Interviewer: The target is the cobalamin biosynthesis protein CbiX from a Betaproteobacteria bacterium, possibly one domain of it. Target sequence: MNSSKALQDHQRPAIVLLAHGSKNTAWREPFDRFIADLQTDPELPVIRLAFIEHCEPLLEDVLEVLFTQKCQTIHIQPLLISGGFHLEVDVPTRLQHWRESHPEIDISLDKVLLEHALMRQAIRTIVKQQ
The binder is a 76-residue minibinder. Starting design: SEAEDRTYRSLREARELIRELARRRGPGDPVVRALREKLKAAASLFGRLLDAGATDFSEADRRFREAARQAREALQ

Predicted complex (target, then binder):
Amino acid sequence: MNSSKALQDHQRPAIVLLAHGSKNTAWREPFDRFIADLQTDPELPVIRLAFIEHCEPLLEDVLEVLFTQKCQTIHIQPLLISGGFHLEVDVPTRLQHWRESHPEIDISLDKVLLEHALMRQAIRTIVKQQ
Amino acid sequence: SEAEDRTYRSLREARELIRELARRRGPGDPVVRALREKLKAAASLFGRLLDAGATDFSEADRRFREAARQAREALQ
């Protein structure tokens, strides 16, 4: 059968997982393992890892690649517990500028992990384990 | 991977130089437009390689570096 991923190039949203980044290469290793694991699942959409700063790839670099692949919708999920300056000012400002140059693409920025009910439930479960 | 990371860096360098050239000469300048098309084509190739699970990005990286070189030359 033809791969469903071949049909996804212009129909499905792409997901960008957005981590803070660090100059310490060991810091990113858990993120690299996570993305590699996600990418083995054929039922998930295209998923890319990007960083706010300090290491490659940066958010805009990933957005540029996805744009040339004619993704109609990009969903950005921060991999941050809380947002602070980056999610209140920095990232939204950078996305606004990027959208002005690329008006045809639909980009959304999701909430930080602590604001997701599923993440809260996972933390609650971990805490209940003595 | 290091190869993937290096290729993203080449993309960014090319993009930034082309943006600076466009700022200096105007976005409609023929050289600017040609370099923007080169950037788009290289980024498209890179995206296809990423989707295919490739481990060799040297052709995309080369195209980004060539676009950056041409942009830098035009800024002289």
How does it sit on the target?

Designer: Two binder helices lie against a target surface rich in acids. On the first, Asp5 forms a salt bridge with the target's Arg28, Tyr8 rests on Pro57, Asp61 and Val62, and Arg9, Arg12 and Arg15 face Glu56, Glu60, Asp61 and Glu64. On the second, the backbones of Ala43, Ser44 and Gly47 hydrogen-bond to the target's Thr68 and Gln69, Phe46 covers Val65, and Leu50 and Asp51 meet the target's Arg48. Nothing here was measured in a binding experiment: the structures and the effects alike are computed by a structure prediction model.

Interviewer: The first step makes three mutations: arginine 15 to glutamate, lysine 40 to tyrosine and serine 44 to threonine. Are they expected to increase the affinity of the binder for the target?

Designer: Arg15 pairs with the target's Asp61 and lies along Glu60 and Glu64; Lys40 only grazes Thr68, and Ser44 gives it a backbone hydrogen bond. No; a large decrease is expected. The model finds no clear placement for the variant, so there are no new contacts to read. Glutamate 15 probably repels those acids, but the three mutations aren't separated. The starting design remains the best design so far.

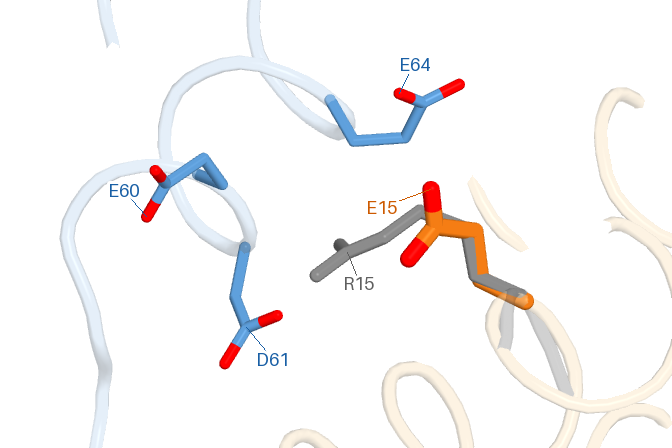
Arginine 15 to glutamate, laid onto the earlier design's pose, with the old side chain gray, the new one orange and the target's Glu60, Asp61 and Glu64 blue. Each close-up shows one of several predicted models, with close polar atoms joined by dashes; a bond that most other predictions lack is treated as absent in the text.

Interviewer: Next, phenylalanine 46 to valine. Would that variant be a stronger or a weaker candidate for binding the target?

Designer: Phe46 covers the target's Val65. Neither; it seems equivalent in the prediction, so the starting design stays. Valine still touches Val65, probably because it is also hydrophobic. Elsewhere, Asp5 loses its salt bridge with Arg28, while Tyr8 and Arg12 lose contact with Val62 and Asp61 respectively.

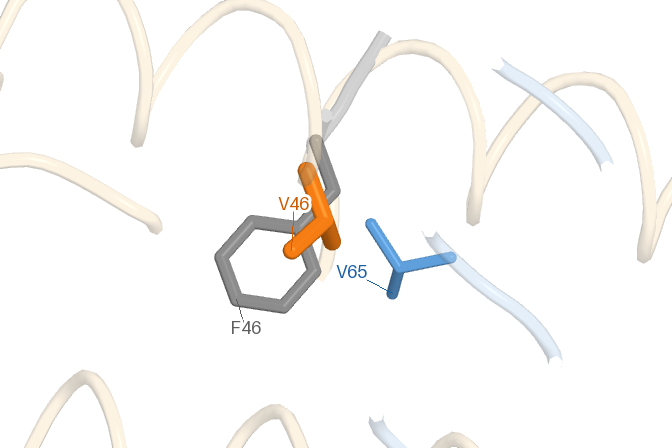
Phenylalanine 46 to valine, beside the target's Val65.

Interviewer: Then arginine 48 to lysine, on the binder. Is it a neutral change as far as binding goes?

Designer: The binder's Arg48 only brushes the target's Gln69. Yes, neutral, by the model's estimate, and the starting design is kept. Lysine 48 brushes Gln69 in the same way, and it keeps the positive charge, which may be why little changes. The side chain of Arg15 gains a hydrogen bond to the backbone of Glu60, and Lys40 now rests on Thr68.

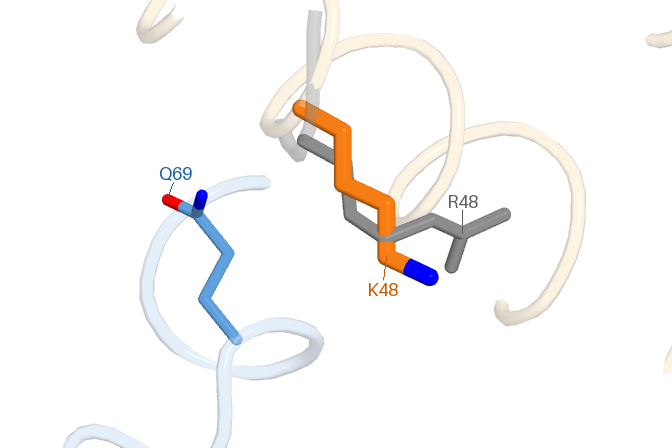
Arginine 48 to lysine on the binder, near the target's Gln69.

Interviewer: The next step pairs aspartate 5 to glutamine with tyrosine 8 to asparagine. Is it true that this would leave binding to the target unaffected?

Designer: Asp5 holds the target's Arg28 and touches Glu56; Tyr8 covers Pro57, Asp61 and Val62. No, binding would drop, and sharply, according to the prediction. The pose is lost, and the starting design stands. Glutamine has no charge to offer Arg28 and asparagine has no aromatic ring, so either loss could contribute.

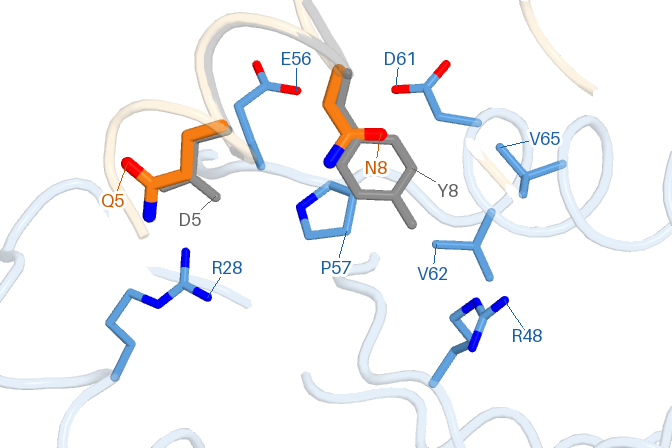
Aspartate 5 to glutamine and tyrosine 8 to asparagine, laid onto the earlier design's pose, near the target's Arg28, Glu56, Pro57, Asp61 and Val62.

Interviewer: Now arginine 12 to phenylalanine, phenylalanine 46 to tryptophan and leucine 50 to methionine, together. Is an increase in affinity expected?

Designer: Arg12 forms salt bridges with Glu56 and Asp61 and lies on Leu58; Phe46 sits on Val65, and Leu50 on the target's Arg48. No; a large decrease is expected. The model can't place this variant with any assurance, and the starting design carries on. Phenylalanine 12 has no charge for the two acids, a plausible cause, though the other two mutations may share the blame.

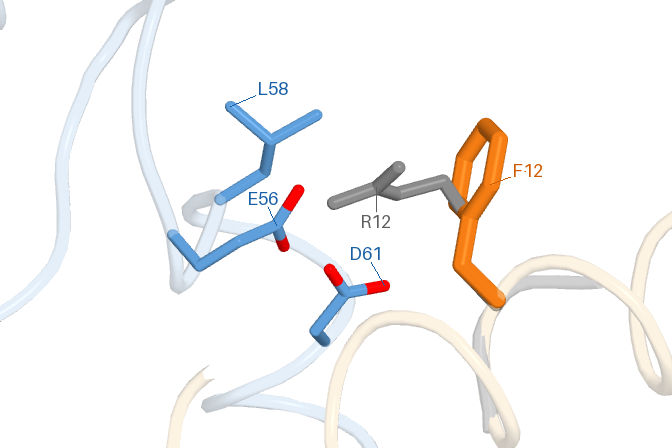
Arginine 12 to phenylalanine, laid onto the earlier design's pose, near the target's Glu56, Leu58 and Asp61.

Interviewer: Aspartate 51 to threonine: a stronger or a weaker candidate?

Designer: Asp51 has a salt bridge with the target's Arg48 and a hydrogen bond to Gln69. Neither; the two designs are predicted to be equivalent, and the starting one is retained. Threonine only skims Arg48 and Gln69, presumably because it is uncharged. Ser44 loses its backbone hydrogen bond to Thr68 and Leu50 its contact with Arg48, while Leu11 gains Asp61. The contacts alone don't explain why so much can go at so little cost.

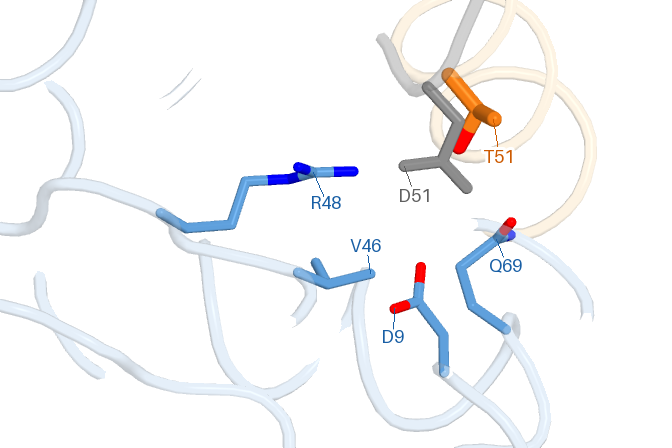
Aspartate 51 to threonine, near the target's Arg48 and Gln69.

Interviewer: Leucine 50 to tyrosine, by itself. Is that neutral for binding?

Designer: Leu50 lies against the target's Arg48. No, it's detrimental, and the predicted loss is large. No reliable pose comes back, so the starting design holds its place. Tyrosine is much bulkier than leucine and may not fit here.

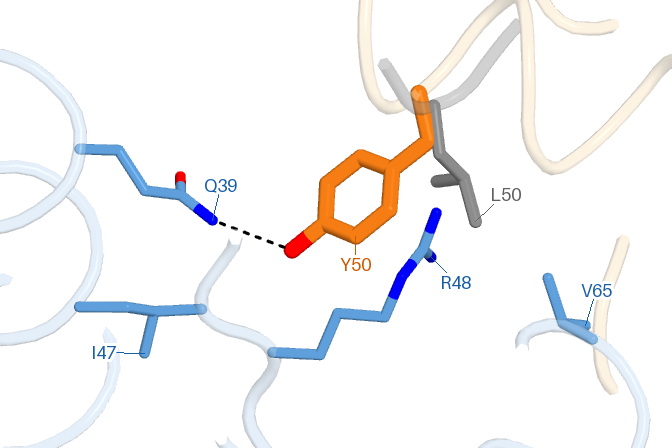
Leucine 50 to tyrosine, near the target's Arg48 and Val65.

Interviewer: Arginine 9 to tyrosine with alanine 43 to tyrosine. Would binding be left unaffected?

Designer: Arg9 rests on Glu56. Ala43 sits on Thr68 and hydrogen-bonds to it through its backbone. No, binding would drop a great deal, the model suggests. The binding mode dissolves, and the starting design is still the best design so far. A large tyrosine in place of a small alanine may push the helix off Thr68, but the two mutations aren't told apart.

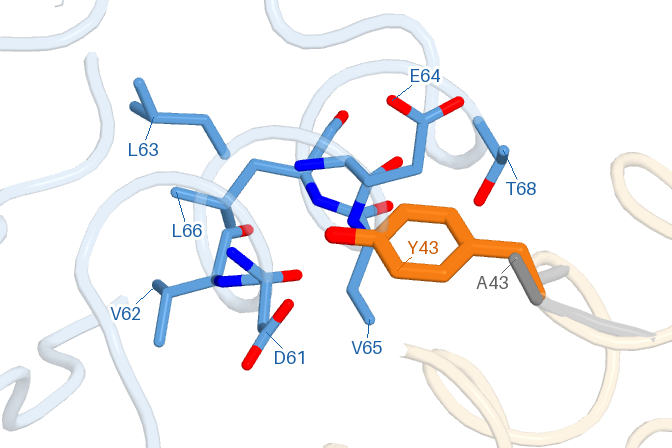
Alanine 43 to tyrosine, laid onto the earlier design's pose, near the target's Glu64, Val65 and Thr68.

Interviewer: Another triple: arginine 12 to tyrosine, arginine 15 to lysine and leucine 50 to tyrosine. Is this expected to increase affinity?

Designer: Arg12 and Arg15 both pair with Asp61, Arg12 also with Glu56, and Leu50 meets the target's Arg48. No; a decrease is expected, again a large one. There is no dependable pose, and the starting design stays. Tyrosine 50 is already damaging alone, so it may account for the loss; the other two mutations remain unjudged.

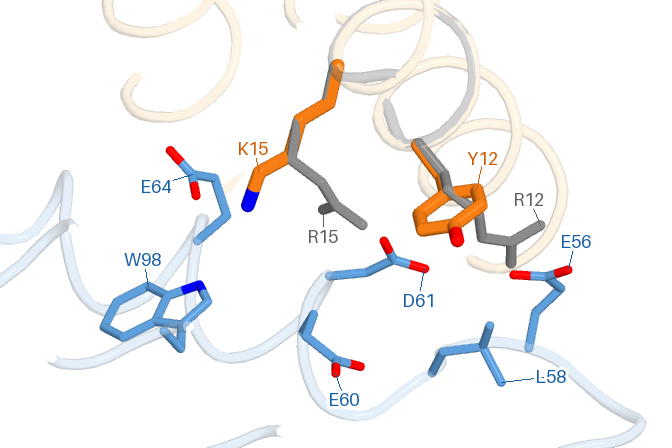
Arginine 12 to tyrosine and arginine 15 to lysine, laid onto the earlier design's pose, near the target's Glu56, Leu58, Glu60, Asp61 and Glu64.

Interviewer: Arginine 12 to histidine, alone. Stronger or weaker?

Designer: Arg12 holds Glu56 and Asp61 and touches Leu58. Stronger, it seems, and by a large predicted margin. This becomes the best design so far. Histidine 12 keeps a hydrogen bond to Asp61 and lies against it. Arg9 now forms the salt bridge with Glu56, and Leu11 reaches Asp61, while Leu50 loses its hold on Arg48. Perhaps the smaller histidine keeps a polar link to Asp61 while leaving Glu56 to Arg9.

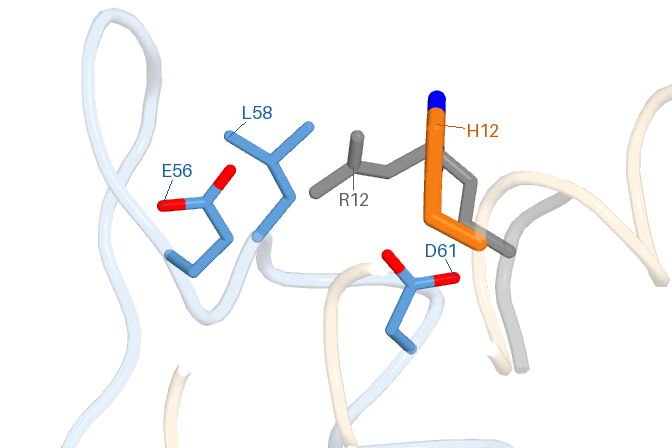
Arginine 12 to histidine, near the target's Glu56, Leu58 and Asp61.

Interviewer: On that histidine design, phenylalanine 46 to isoleucine. Is it neutral?

Designer: Phe46 still covers Val65. No, it's detrimental, with a large predicted loss, so the histidine design is kept. Yet isoleucine also touches Val65, and His12 even gains Leu58. The contacts don't explain the drop. The missing aromatic ring may matter, although valine costs nothing in the starting design.

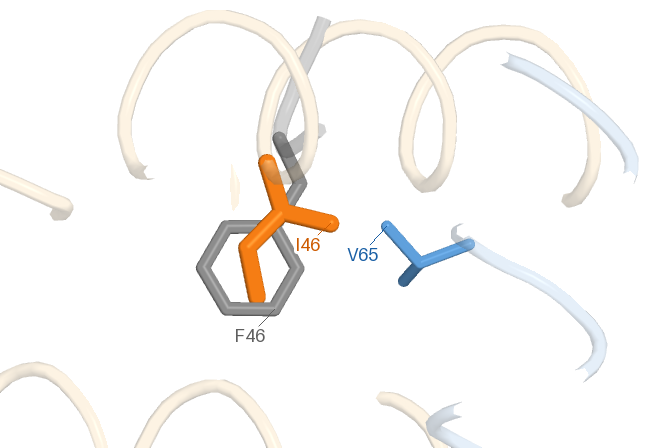
Phenylalanine 46 to isoleucine, beside the target's Val65.

Interviewer: Histidine 12 to phenylalanine plus arginine 15 to asparagine. Would binding stay unaffected?

Designer: His12 hydrogen-bonds to Asp61, and Arg15 forms a salt bridge with the same residue. No, binding would drop steeply, as modelled. The variant has no trustworthy pose, and the histidine design remains. Together the mutations remove the hydrogen-bonding ring and the positive charge facing Asp61, a likely cause, though not one that can be pinned on either.

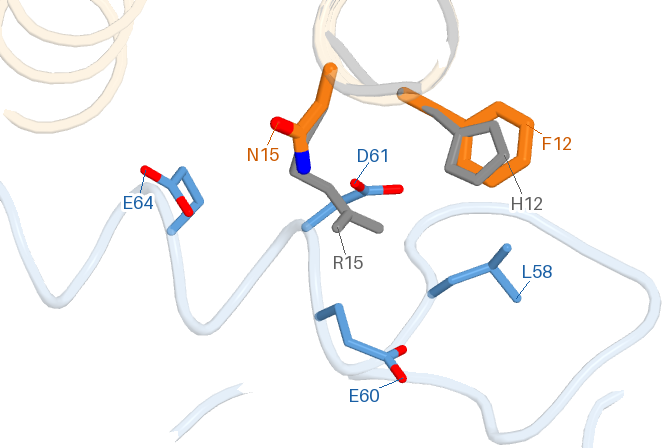
Histidine 12 to phenylalanine and arginine 15 to asparagine, laid onto the earlier design's pose, near the target's Leu58, Glu60, Asp61 and Glu64.

Interviewer: Phenylalanine 46 to histidine. Is higher affinity expected?

Designer: Phe46 is the residue on Val65. No; a large decrease is expected. The predicted placement falls apart, and the histidine 12 design continues. Histidine is more polar than phenylalanine, so it probably suits a hydrophobic neighbor like Val65 poorly.

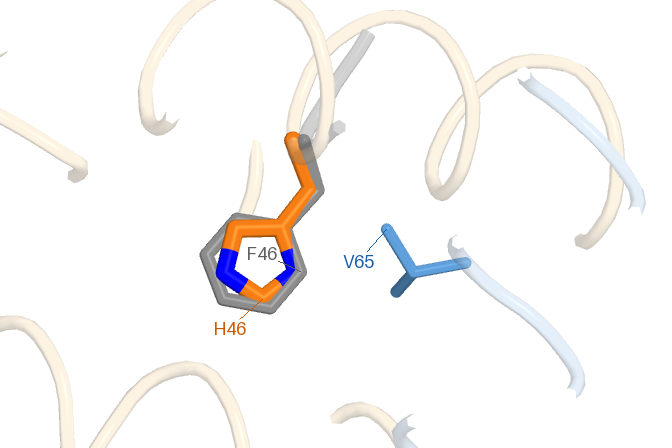
Phenylalanine 46 to histidine, beside the target's Val65.

Interviewer: Lysine 40 to arginine with leucine 50 to isoleucine. A stronger or a weaker candidate?

Designer: Lys40 only grazes Thr68, and Leu50 has slight contact with the target's Arg48 and Val65. Stronger, it seems; the predicted gain is plain, and this is now the best design so far. Arginine 40 forms a salt bridge with Glu64 and lies on Phe67, isoleucine 50 lightly touches Arg48, and Tyr8 gains Val65. Arginine's larger charged group may reach the acid better than lysine's, but the pair is tested only together.

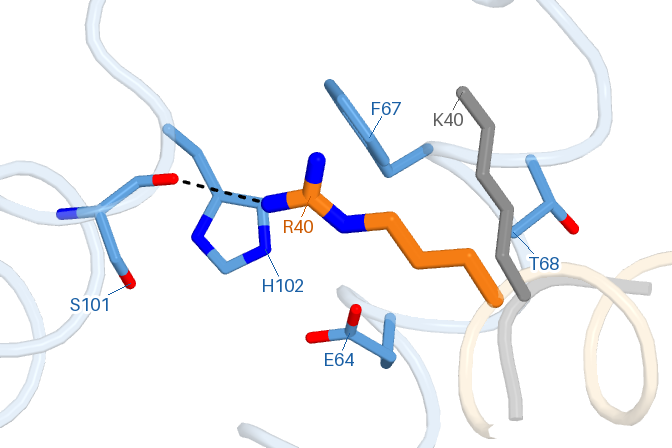
Lysine 40 to arginine, near the target's Glu64, Phe67 and Thr68.

Interviewer: Phenylalanine 46 to valine again, now on this newer design. Is it neutral here?

Designer: Phe46 still sits on Val65. No, it's detrimental; the predicted loss is plain, and the design with arginine 40 and isoleucine 50 stays. Valine keeps Val65, and Ala43 joins it there. Gly47, through its backbone, and Asp51 gain hydrogen bonds to Gln69, while Ser44 loses a backbone one. That tally doesn't explain the loss; valine's smaller size may play a part.

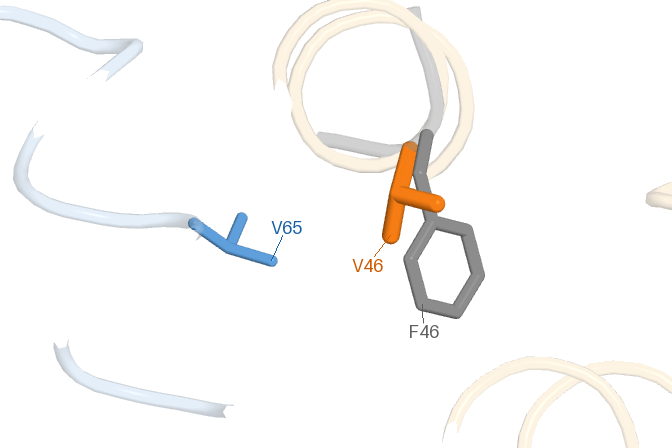
Phenylalanine 46 to valine in the newer design, beside the target's Val65.

Interviewer: Glutamate 16 to leucine, arginine 19 to glutamate and leucine 39 to phenylalanine. Would binding be unaffected?

Designer: Glu16 has no steady contact with the target, Arg19 grazes the target's His97, and Leu39 grazes Glu64. No, binding would rise, by a plain margin in the prediction, and this variant takes over as the best design so far. Phenylalanine 39 now lies on Glu64, probably because it is larger, and Ala43 settles on Thr68. Leucine 16 and glutamate 19 have no steady target contact, so their share is unknown.

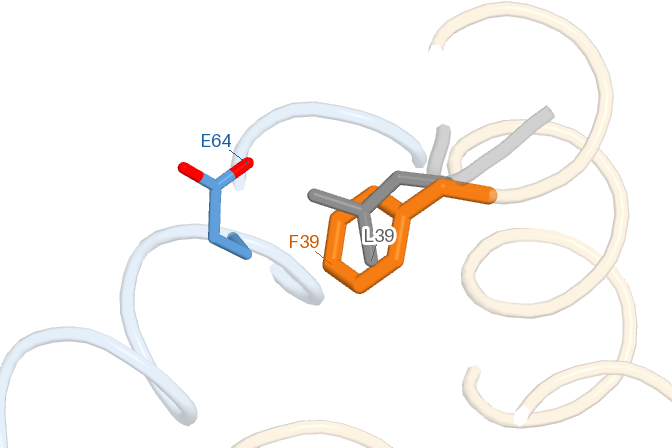
Leucine 39 to phenylalanine, near the target's Glu64.

Interviewer: So which design finishes on top?

Designer: That same one, predicted to be far stronger than the starting design and placed with confidence. It carries histidine 12, leucine 16, glutamate 19, phenylalanine 39, arginine 40 and isoleucine 50.
Final design: SEAEDRTYRSLHEARLLIEELARRRGPGDPVVRALREKFRAAASLFGRLIDAGATDFSEADRRFREAARQAREALQ

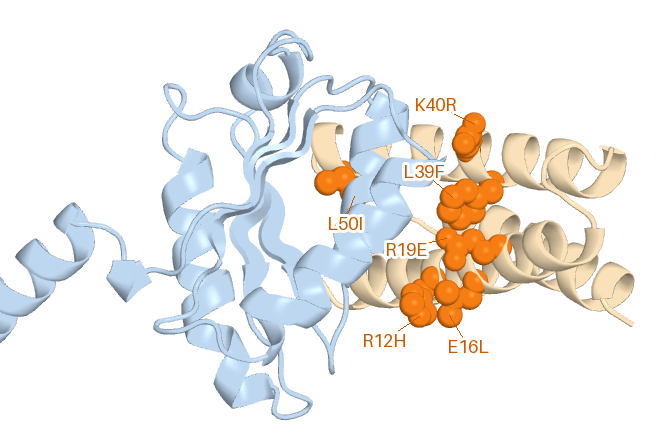
The whole final complex, with the target pale blue, the binder pale orange and the side chains that differ from the start shown as orange spheres.

Interviewer: What does this target want from a binder?

Designer: The predictions favor a first helix that answers the target's acids. Histidine suits position 12, facing Asp61, while phenylalanine or tyrosine there appears only in failing combinations. Positive charge at 9 and 15 meets Glu56 and Asp61; replacements at both fail, but always alongside other mutations. Asp5, opposite Arg28, and the aromatic Tyr8, over Pro57, Val62 and Val65, look worth keeping, though they are only tested together.

On the second helix, phenylalanine is the safest choice at 46, against Val65: valine is neutral at the start but costly later, and isoleucine and histidine are both costly. Position 50 favors a mid-sized aliphatic residue and should avoid tyrosine. Arginine at 40 and phenylalanine at 39 arrive with gains, near Glu64, Phe67 and Thr68, but neither is isolated. Keeping 43 small seems prudent, since its backbone, like those of 44 and 47, hydrogen-bonds to the target. Positions 48 and 51 look more forgiving: lysine at 48 and threonine at 51 are each predicted neutral in the starting design.